The target was a RelE family toxin from a type II toxin-antitoxin system of an unclassified Streptomyces. Its binding site spread across several strands and the neighbouring helices and loops, mixing aromatic side chains with charged ones.

Target sequence: MNYTIVWHIDALRALRRFADDDPDGVKDVRAAVAALALDARPPGSYAYGPDYARLRIGAYRVTYEINAGQLTITAFHLGRVG

Starting nanobody: EVQLVESGGGLVQPGGSLRLSCAASGRSFSGLDYGWFRQAPGKGRELVASIFNYRGKTYYPDSVEGRFTISRDNAKRMVYLQMNSLRAEDTAVYYCAANAFDGDPDEEDYWGQGTQVTVSS

Folding the sequences together gives this model.
Amino acid sequence: MNYTIVWHIDALRALRRFADDDPDGVKDVRAAVAALALDARPPGSYAYGPDYARLRIGAYRVTYEINAGQLTITAFHLGRVG
Amino acid sequence: EVQLVESGGGLVQPGGSLRLSCAASGRSFSGLDYGWFRQAPGKGRELVASIFNYRGKTYYPDSVEGRFTISRDNAKRMVYLQMNSLRAEDTAVYYCAANAFDGDPDEEDYWGQGTQVTVSS
Repeated sequence: MNYTIVWHIDALRALRRFADDDPDGVKDVRAAVAALALDARPPGSYAYGPDYARLRIGAYRVTYEINAGQLTITAFHLGRVG
Repeated sequence: EVQLVESGGGLVQPGGSLRLSCAASGRSFSGLDYGWFRQAPGKGRELVASIFNYRGKTYYPDSVEGRFTISRDNAKRMVYLQMNSLRAEDTAVYYCAANAFDGDPDEEDYWGQGTQVTVSS
């Protein structure tokens, strides 16, 4: 089943800030998050119970909710290790 | 832009209980996710509880499930960790954190300075 990807405004704001100095890394983040639509728990993801997970993309980490009832994945936090 | 100050740590006997408090100040309290982490000497920071603002659920690793409870009080701008049935292995510095999901700090998370919990006879 394919999930709909939603970006929470806080994660989008972080994405814009990071794009200022690392546009290629942000492009990789966008691609990896889009791919969650086809596989909500890809290799290397970490689970926080059944509804939440984290994925690392280079120096970035995205935290997201998996809502199987609504077929929606919401990326709600984006961080970068310095 | 949030500051976090933990309190309530101390010395407690095995089997005892302790409640940690985390006072949040800054522009936004209710829009953040909160967690409690702990760090024993010589170890990395370990997540022990999360309360997700997005849909309001909690998460606990197996090591504390059933013994620890995270909660929040929006009116008082407080996050709490209730620790029951304490064991010597729970001895650590406990940190309150906002928007942190693992023990490695990043550019978008916030951490308090920690409060010591010692479980000893």

Residues are numbered sequentially along each chain, not by an antibody scheme. All structures and binding outcomes were computed, and none was measured. The nanobody met the toxin mainly through its CDR2 and CDR3 loops. Each mutant was made from, and compared with, the best design so far, called the incumbent.

## Mutant 1

The prediction for glycine 31 to alanine, aspartate 33 to asparagine and aspartate 104 to glutamate was a gain. In CDR3, Asp104 had formed a salt bridge with target Arg56 and a backbone hydrogen bond to Arg61. The longer Glu104 instead paired with Arg61's charge and lay against target Val81. Both CDR1 positions stayed marginal, and binder Phe101 stopped packing against target Tyr48. The glutamate's reach may have helped, but it was not tested alone. All three mutations were kept.

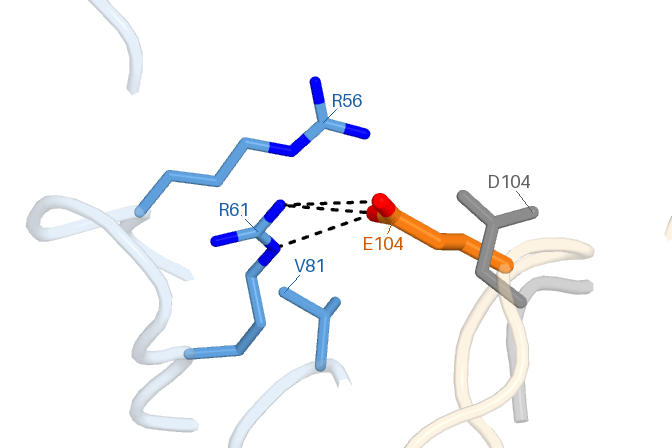
Aspartate 104 to glutamate near target Arg56, Arg61 and Val81, with the old side chain gray, the new one orange and target residues blue. In every panel, a dashed line is a polar contact in that particular model; some don't hold up in repeat predictions, and the text doesn't count them.

## Mutant 2

The mutant carrying phenylalanine 52 to arginine, tyrosine 59 to phenylalanine and phenylalanine 101 to tyrosine was predicted to bind far more weakly than the incumbent. No reliable complex emerged. Binder Phe52, in CDR2, had rested against target Tyr48, Tyr52 and Phe76, an aromatic patch that probably accommodated a charge poorly.

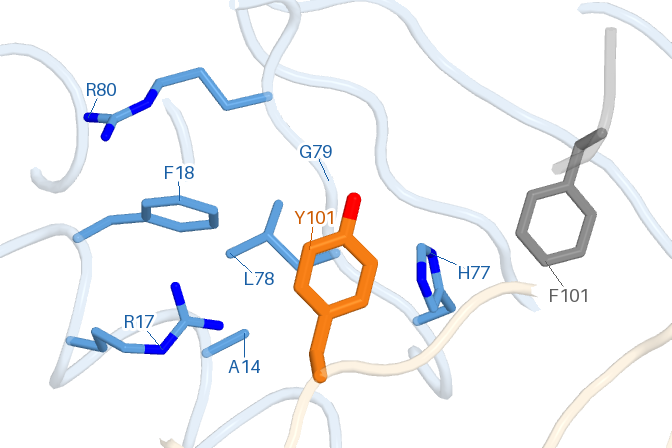
Phenylalanine 101 to tyrosine, overlaid on the incumbent's pose, with target Arg17, Phe18 and His77.

## Mutant 3

With asparagine 33 to leucine and phenylalanine 101 to tryptophan, predicted affinity fell sharply. The binder's placement became uncertain. Asn33 had only grazed the target, whereas Phe101 had fitted against target Arg54, Thr63 and His77, where a double ring may have been too bulky.

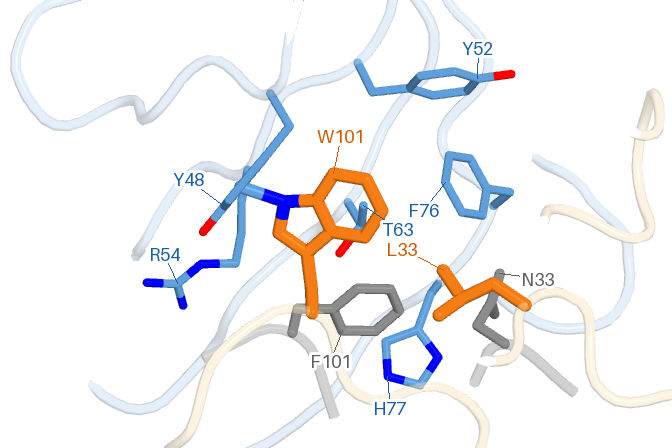
Phenylalanine 101 to tryptophan and asparagine 33 to leucine, near target Thr63, Phe76 and His77.

## Mutant 4

Tyrosine 54 to phenylalanine with asparagine 99 to aspartate gave a computed gain. In CDR2, Phe54 preserved the packing against target His8, Glu65, Thr74 and Phe76 and the backbone hydrogen bond to target Tyr52, so the hydroxyl appeared dispensable. In CDR3, Asp99 added a hydrogen bond to target His77, plausibly because a carboxylate is a strong acceptor. The pair entered the incumbent together.

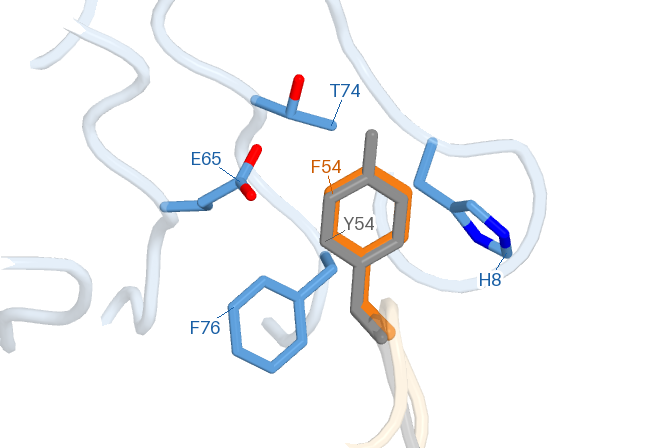
Tyrosine 54 to phenylalanine among target His8, Glu65, Thr74 and Phe76.

## Mutant 5

A mutant combining phenylalanine 52 to leucine, asparagine 53 to tyrosine and aspartate 102 to glutamate engaged the target far less strongly in the model. No dependable pose was found. Leucine removed the ring facing the aromatic patch, tyrosine enlarged a peripheral residue, and glutamate may have misaligned the salt bridge to target Arg54.

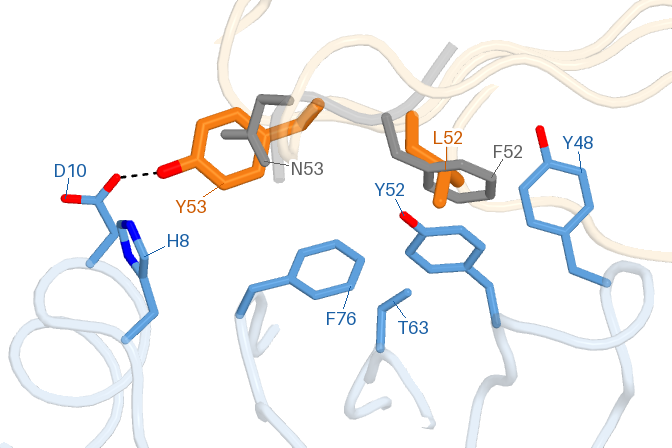
Phenylalanine 52 to leucine and asparagine 53 to tyrosine, near target Asp10, Tyr48, Tyr52 and Phe76.

## Mutant 6

With arginine 55 to glycine, tyrosine 59 to arginine and glutamate 108 to arginine, expected affinity dropped steeply. The complex could not be modelled with confidence. Binder Arg55 had paired with target Glu65, and binder Glu108 with target Arg17. Removing one charge and reversing the other probably sacrificed both salt bridges.

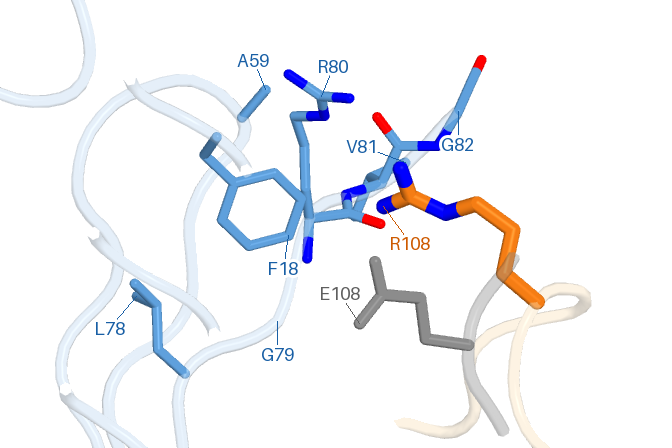
Glutamate 108 to arginine, overlaid on the incumbent's pose, near target Phe18, Gly79 and Arg80.

## Mutant 7

The forecast for phenylalanine 52 to tryptophan, glycine 56 to isoleucine and tyrosine 59 to leucine was a large loss. These CDR2 changes left no trustworthy pose. Tryptophan may have crowded the aromatic patch, isoleucine may have strained the loop, and leucine removed the ring lying against target Tyr48 and Gly49.

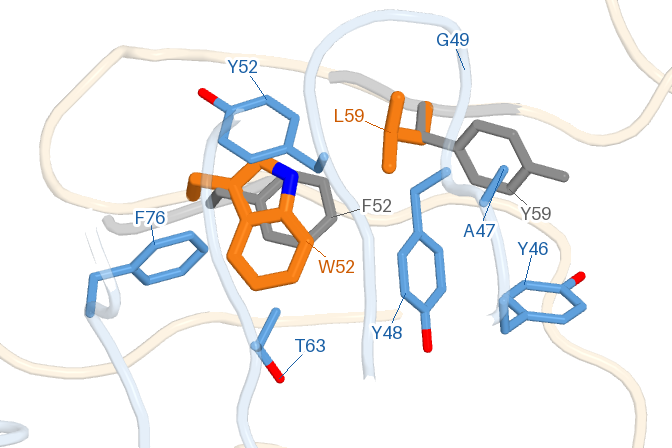
Phenylalanine 52 to tryptophan and tyrosine 59 to leucine, overlaid on the incumbent's pose, near target Tyr48, Tyr52 and Phe76.

## Mutant 8

The mutant with phenylalanine 101 to asparagine and aspartate 106 to glutamate was expected to bind much less tightly than the incumbent. Its position was unresolved. A small amide probably could not replace Phe101's broad packing surface, although lengthening Asp106, beside target Arg80 and Val81, may also have mattered.

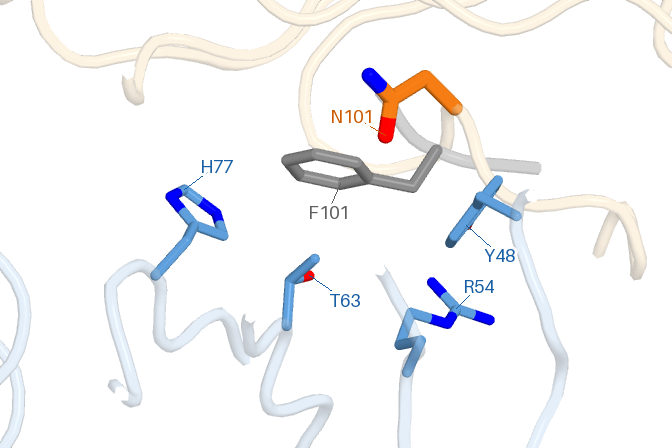
Phenylalanine 101 to asparagine near target Tyr48, Arg54, Thr63 and His77.

## Mutant 9

With alanine 31 to glutamate and aspartate 106 to tyrosine, predicted affinity rose. Glu31 made no lasting contact. Asp106 had touched target Arg80 and Val81, whereas Tyr106 lay against Arg61, Gly79 and Val81, a surface that could suit a flat ring.

Elsewhere, binder Tyr59 gained a hydrogen bond to target Tyr46, and binder Asp102 added packing on target Arg54 and a salt bridge to Arg61. Binder Leu47, Phe101 and Glu108 each gave up some packing. Both mutations were carried forward.

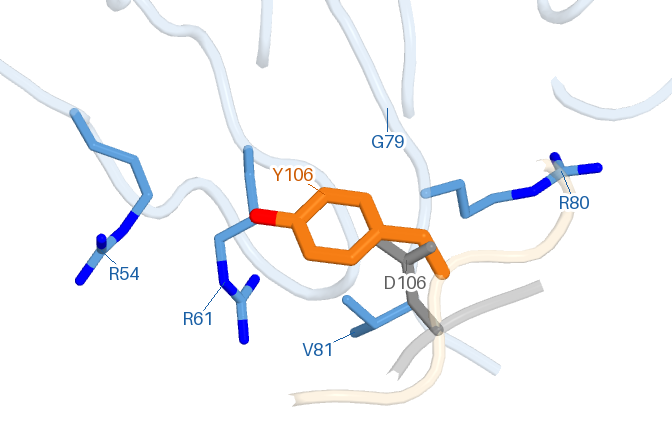
Aspartate 106 to tyrosine near target Arg61, Gly79, Arg80 and Val81.

## Mutant 10

Aspartate 99 to glutamate with glutamate 104 to tryptophan produced a large computed loss. No convincing complex formed. Tryptophan could not maintain the salt bridge to target Arg61, and the longer acid at 99 may have fitted poorly against target His77.

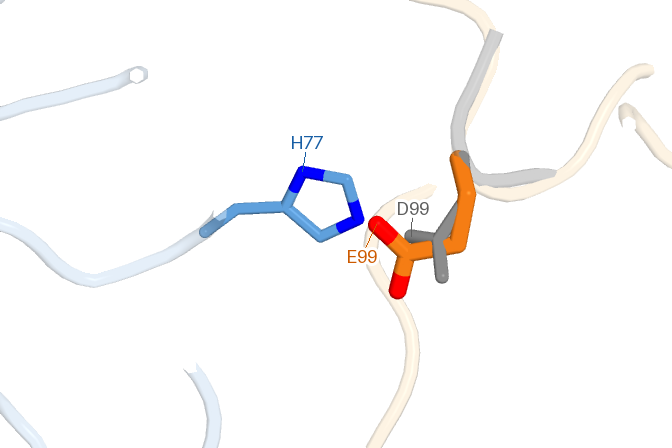
Aspartate 99 to glutamate, overlaid on the incumbent's pose, beside target His77.

## Mutant 11

The mutant pairing aspartate 99 to glutamate with glutamate 104 to aspartate was modelled as binding far more weakly. Its pose was again uncertain. Both charges were conserved, which suggested that reach mattered near target His77 or Arg61. Glu99 was common to this mutant and the previous one, but was never isolated.

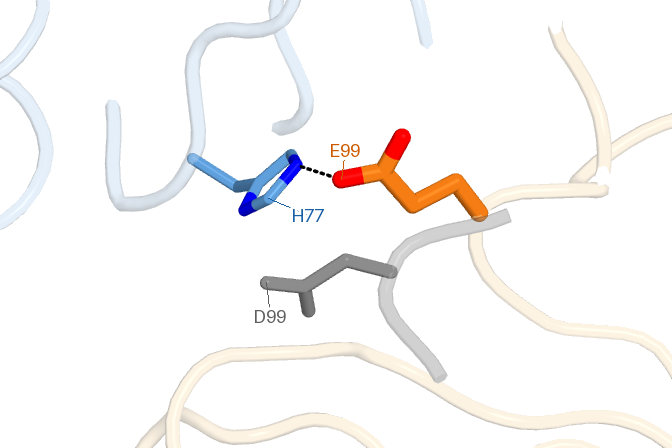
Aspartate 99 to glutamate beside target His77.

## Mutant 12

With phenylalanine 52 to tyrosine and aspartate 102 to phenylalanine, computed affinity fell greatly. Binder Tyr52 retained only Phe76 of its three target partners. Binder Phe102 packed against target Tyr48 and Arg54 but forfeited the salt bridges to Arg54 and Arg61. Binder residues 54, 59 and 101 lost their hydrogen bonds, and new contacts from 53, 104 and 106 apparently did not compensate.

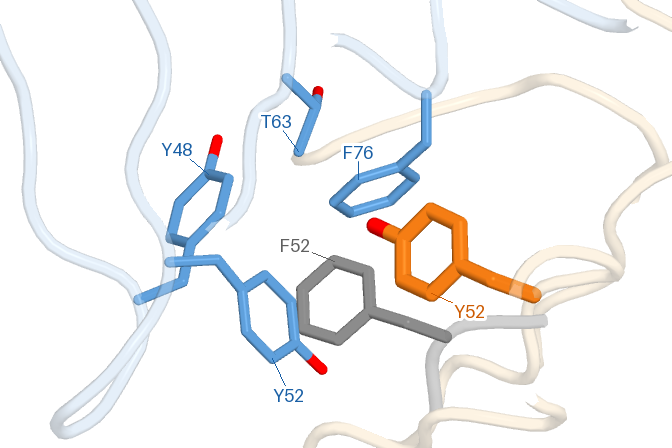
Phenylalanine 52 to tyrosine near target Tyr48, Tyr52, Thr63 and Phe76.

## Mutant 13

The prediction for tyrosine 59 to phenylalanine and phenylalanine 101 to methionine was a heavy loss. Binder Phe59 kept its packing but lacked the hydroxyl that had bonded to target Tyr46. Met101 held its backbone hydrogen bond but moved from target Thr63 and His77 to Tyr48 and Arg54. The pose shifted and binder Asp102 lost both salt bridges, suggesting that these residues had helped seat the loops.

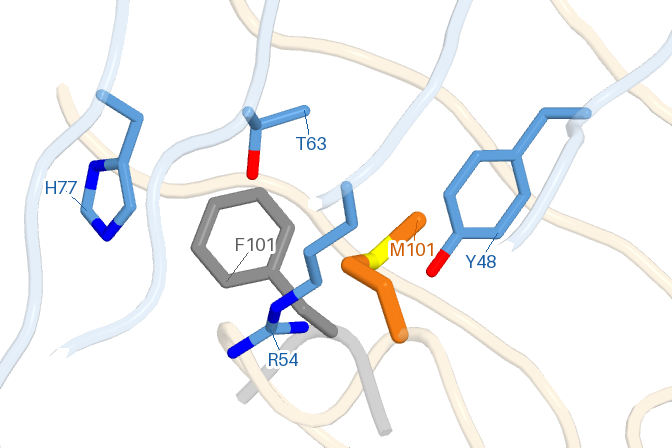
Phenylalanine 101 to methionine near target Tyr48, Arg54, Thr63 and His77.

## Mutant 14

The mutant bearing phenylalanine 54 to leucine and tyrosine 106 to methionine was predicted to engage the target far less strongly. No firm placement emerged. Both replacements were hydrophobic, so the flat shape of one or both rings probably mattered.

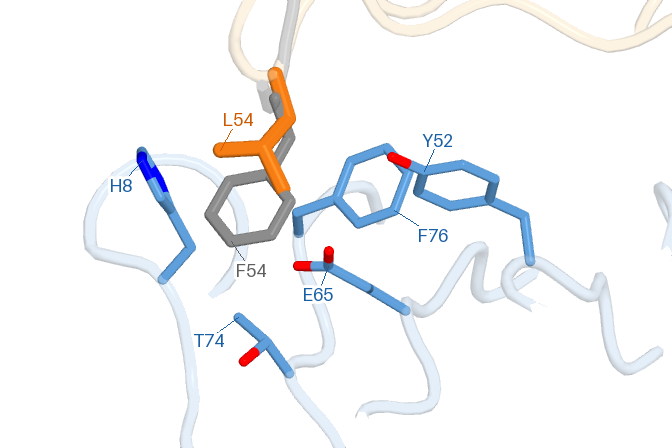
Phenylalanine 54 to leucine near target His8, Glu65, Thr74 and Phe76.

## Mutant 15

With asparagine 33 to arginine and asparagine 53 to arginine, modelled affinity declined severely. The pose was unreliable. Both asparagines had only brushed the target near Phe76, so lost contacts did not explain the result. Added bulk or positive charge may have interfered.

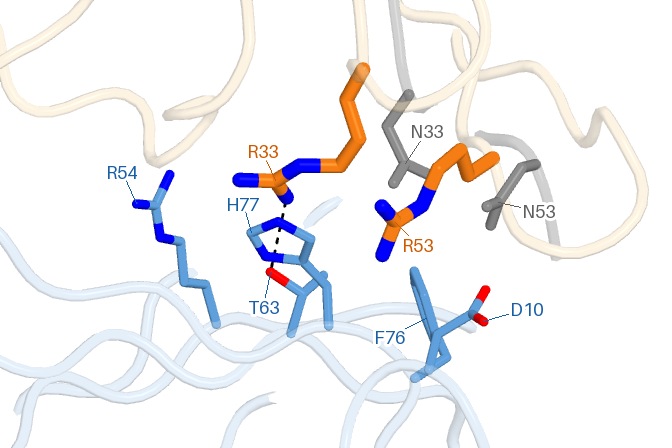
Asparagines 33 and 53 to arginine near target Asp10, Phe76 and His77.

## Mutant 16

Tyrosine 59 to arginine with tyrosine 106 to arginine was forecast as a major loss. No credible complex resulted. Two packing rings disappeared, and binder Arg106 risked repulsion from target Arg61.

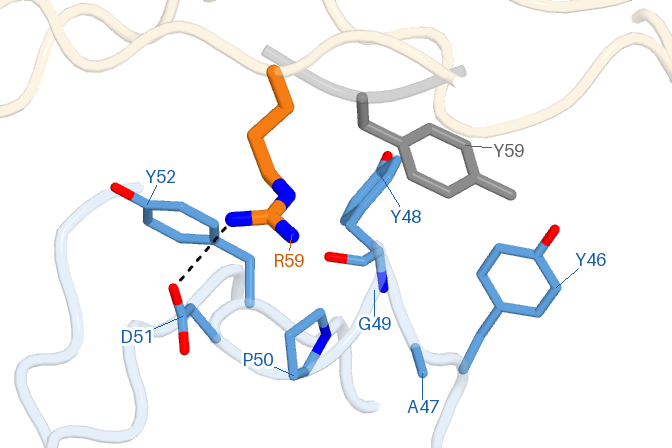
Tyrosine 59 to arginine near target Tyr46, Tyr48 and Gly49.

## Mutant 17

The mutant with aspartate 102 to serine, glutamate 104 to asparagine and tyrosine 106 to phenylalanine was expected to bind far more weakly. It found no secure pose. Neutralising both acids removed partners for target Arg54 and Arg61, a likely cause, though the missing hydroxyl at 106 could not be judged separately.

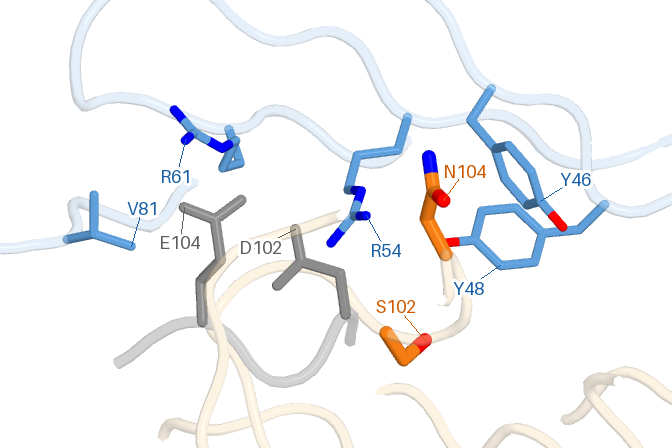
Aspartate 102 to serine and glutamate 104 to asparagine near target Arg54, Arg61 and Val81.

## The final design

Mutant 9 was the best overall, with a confidently modelled interface and far stronger predicted binding than the start. Its changes were Glu31, Asn33, Phe54, Asp99, Glu104 and Tyr106.

Final sequence: EVQLVESGGGLVQPGGSLRLSCAASGRSFSELNYGWFRQAPGKGRELVASIFNFRGKTYYPDSVEGRFTISRDNAKRMVYLQMNSLRAEDTAVYYCAADAFDGEPYEEDYWGQGTQVTVSS

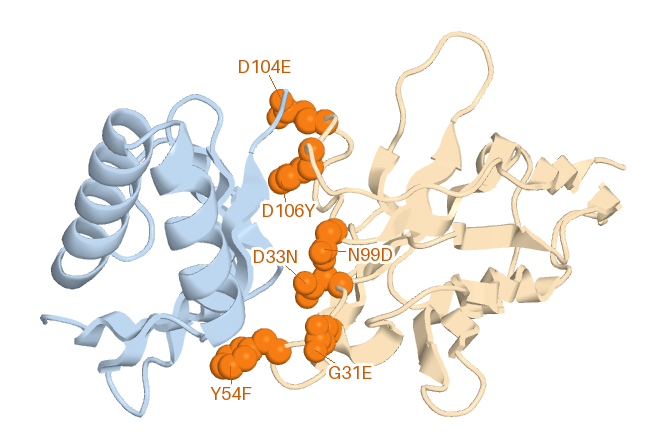
The final complex, with the target pale blue, the binder pale orange and side chains that differ from the start as orange spheres.

Because mutations came in groups, each preference remained an inference. The predictions favored binder phenylalanines at 52 and 54 for the surface around target Phe76, and at 101 against target Thr63 and His77. They favored binder tyrosines at 59, bonded to target Tyr46, and at 106, beside target Arg61 and Val81.

Around these rings, they favored complementary charges. Binder Asp102, Glu104, Glu107 and Glu108 met target Arg54, Arg61, Arg80 and Arg17, while binder Asp99 sat against target His77. Binder Arg55 and Lys57 paired with target Glu65 and Asp51. The predictions argued against replacing the rings at 52, 59 or 101, lengthening Asp99, neutralising or reversing the CDR3 acids, and adding arginines at the interface.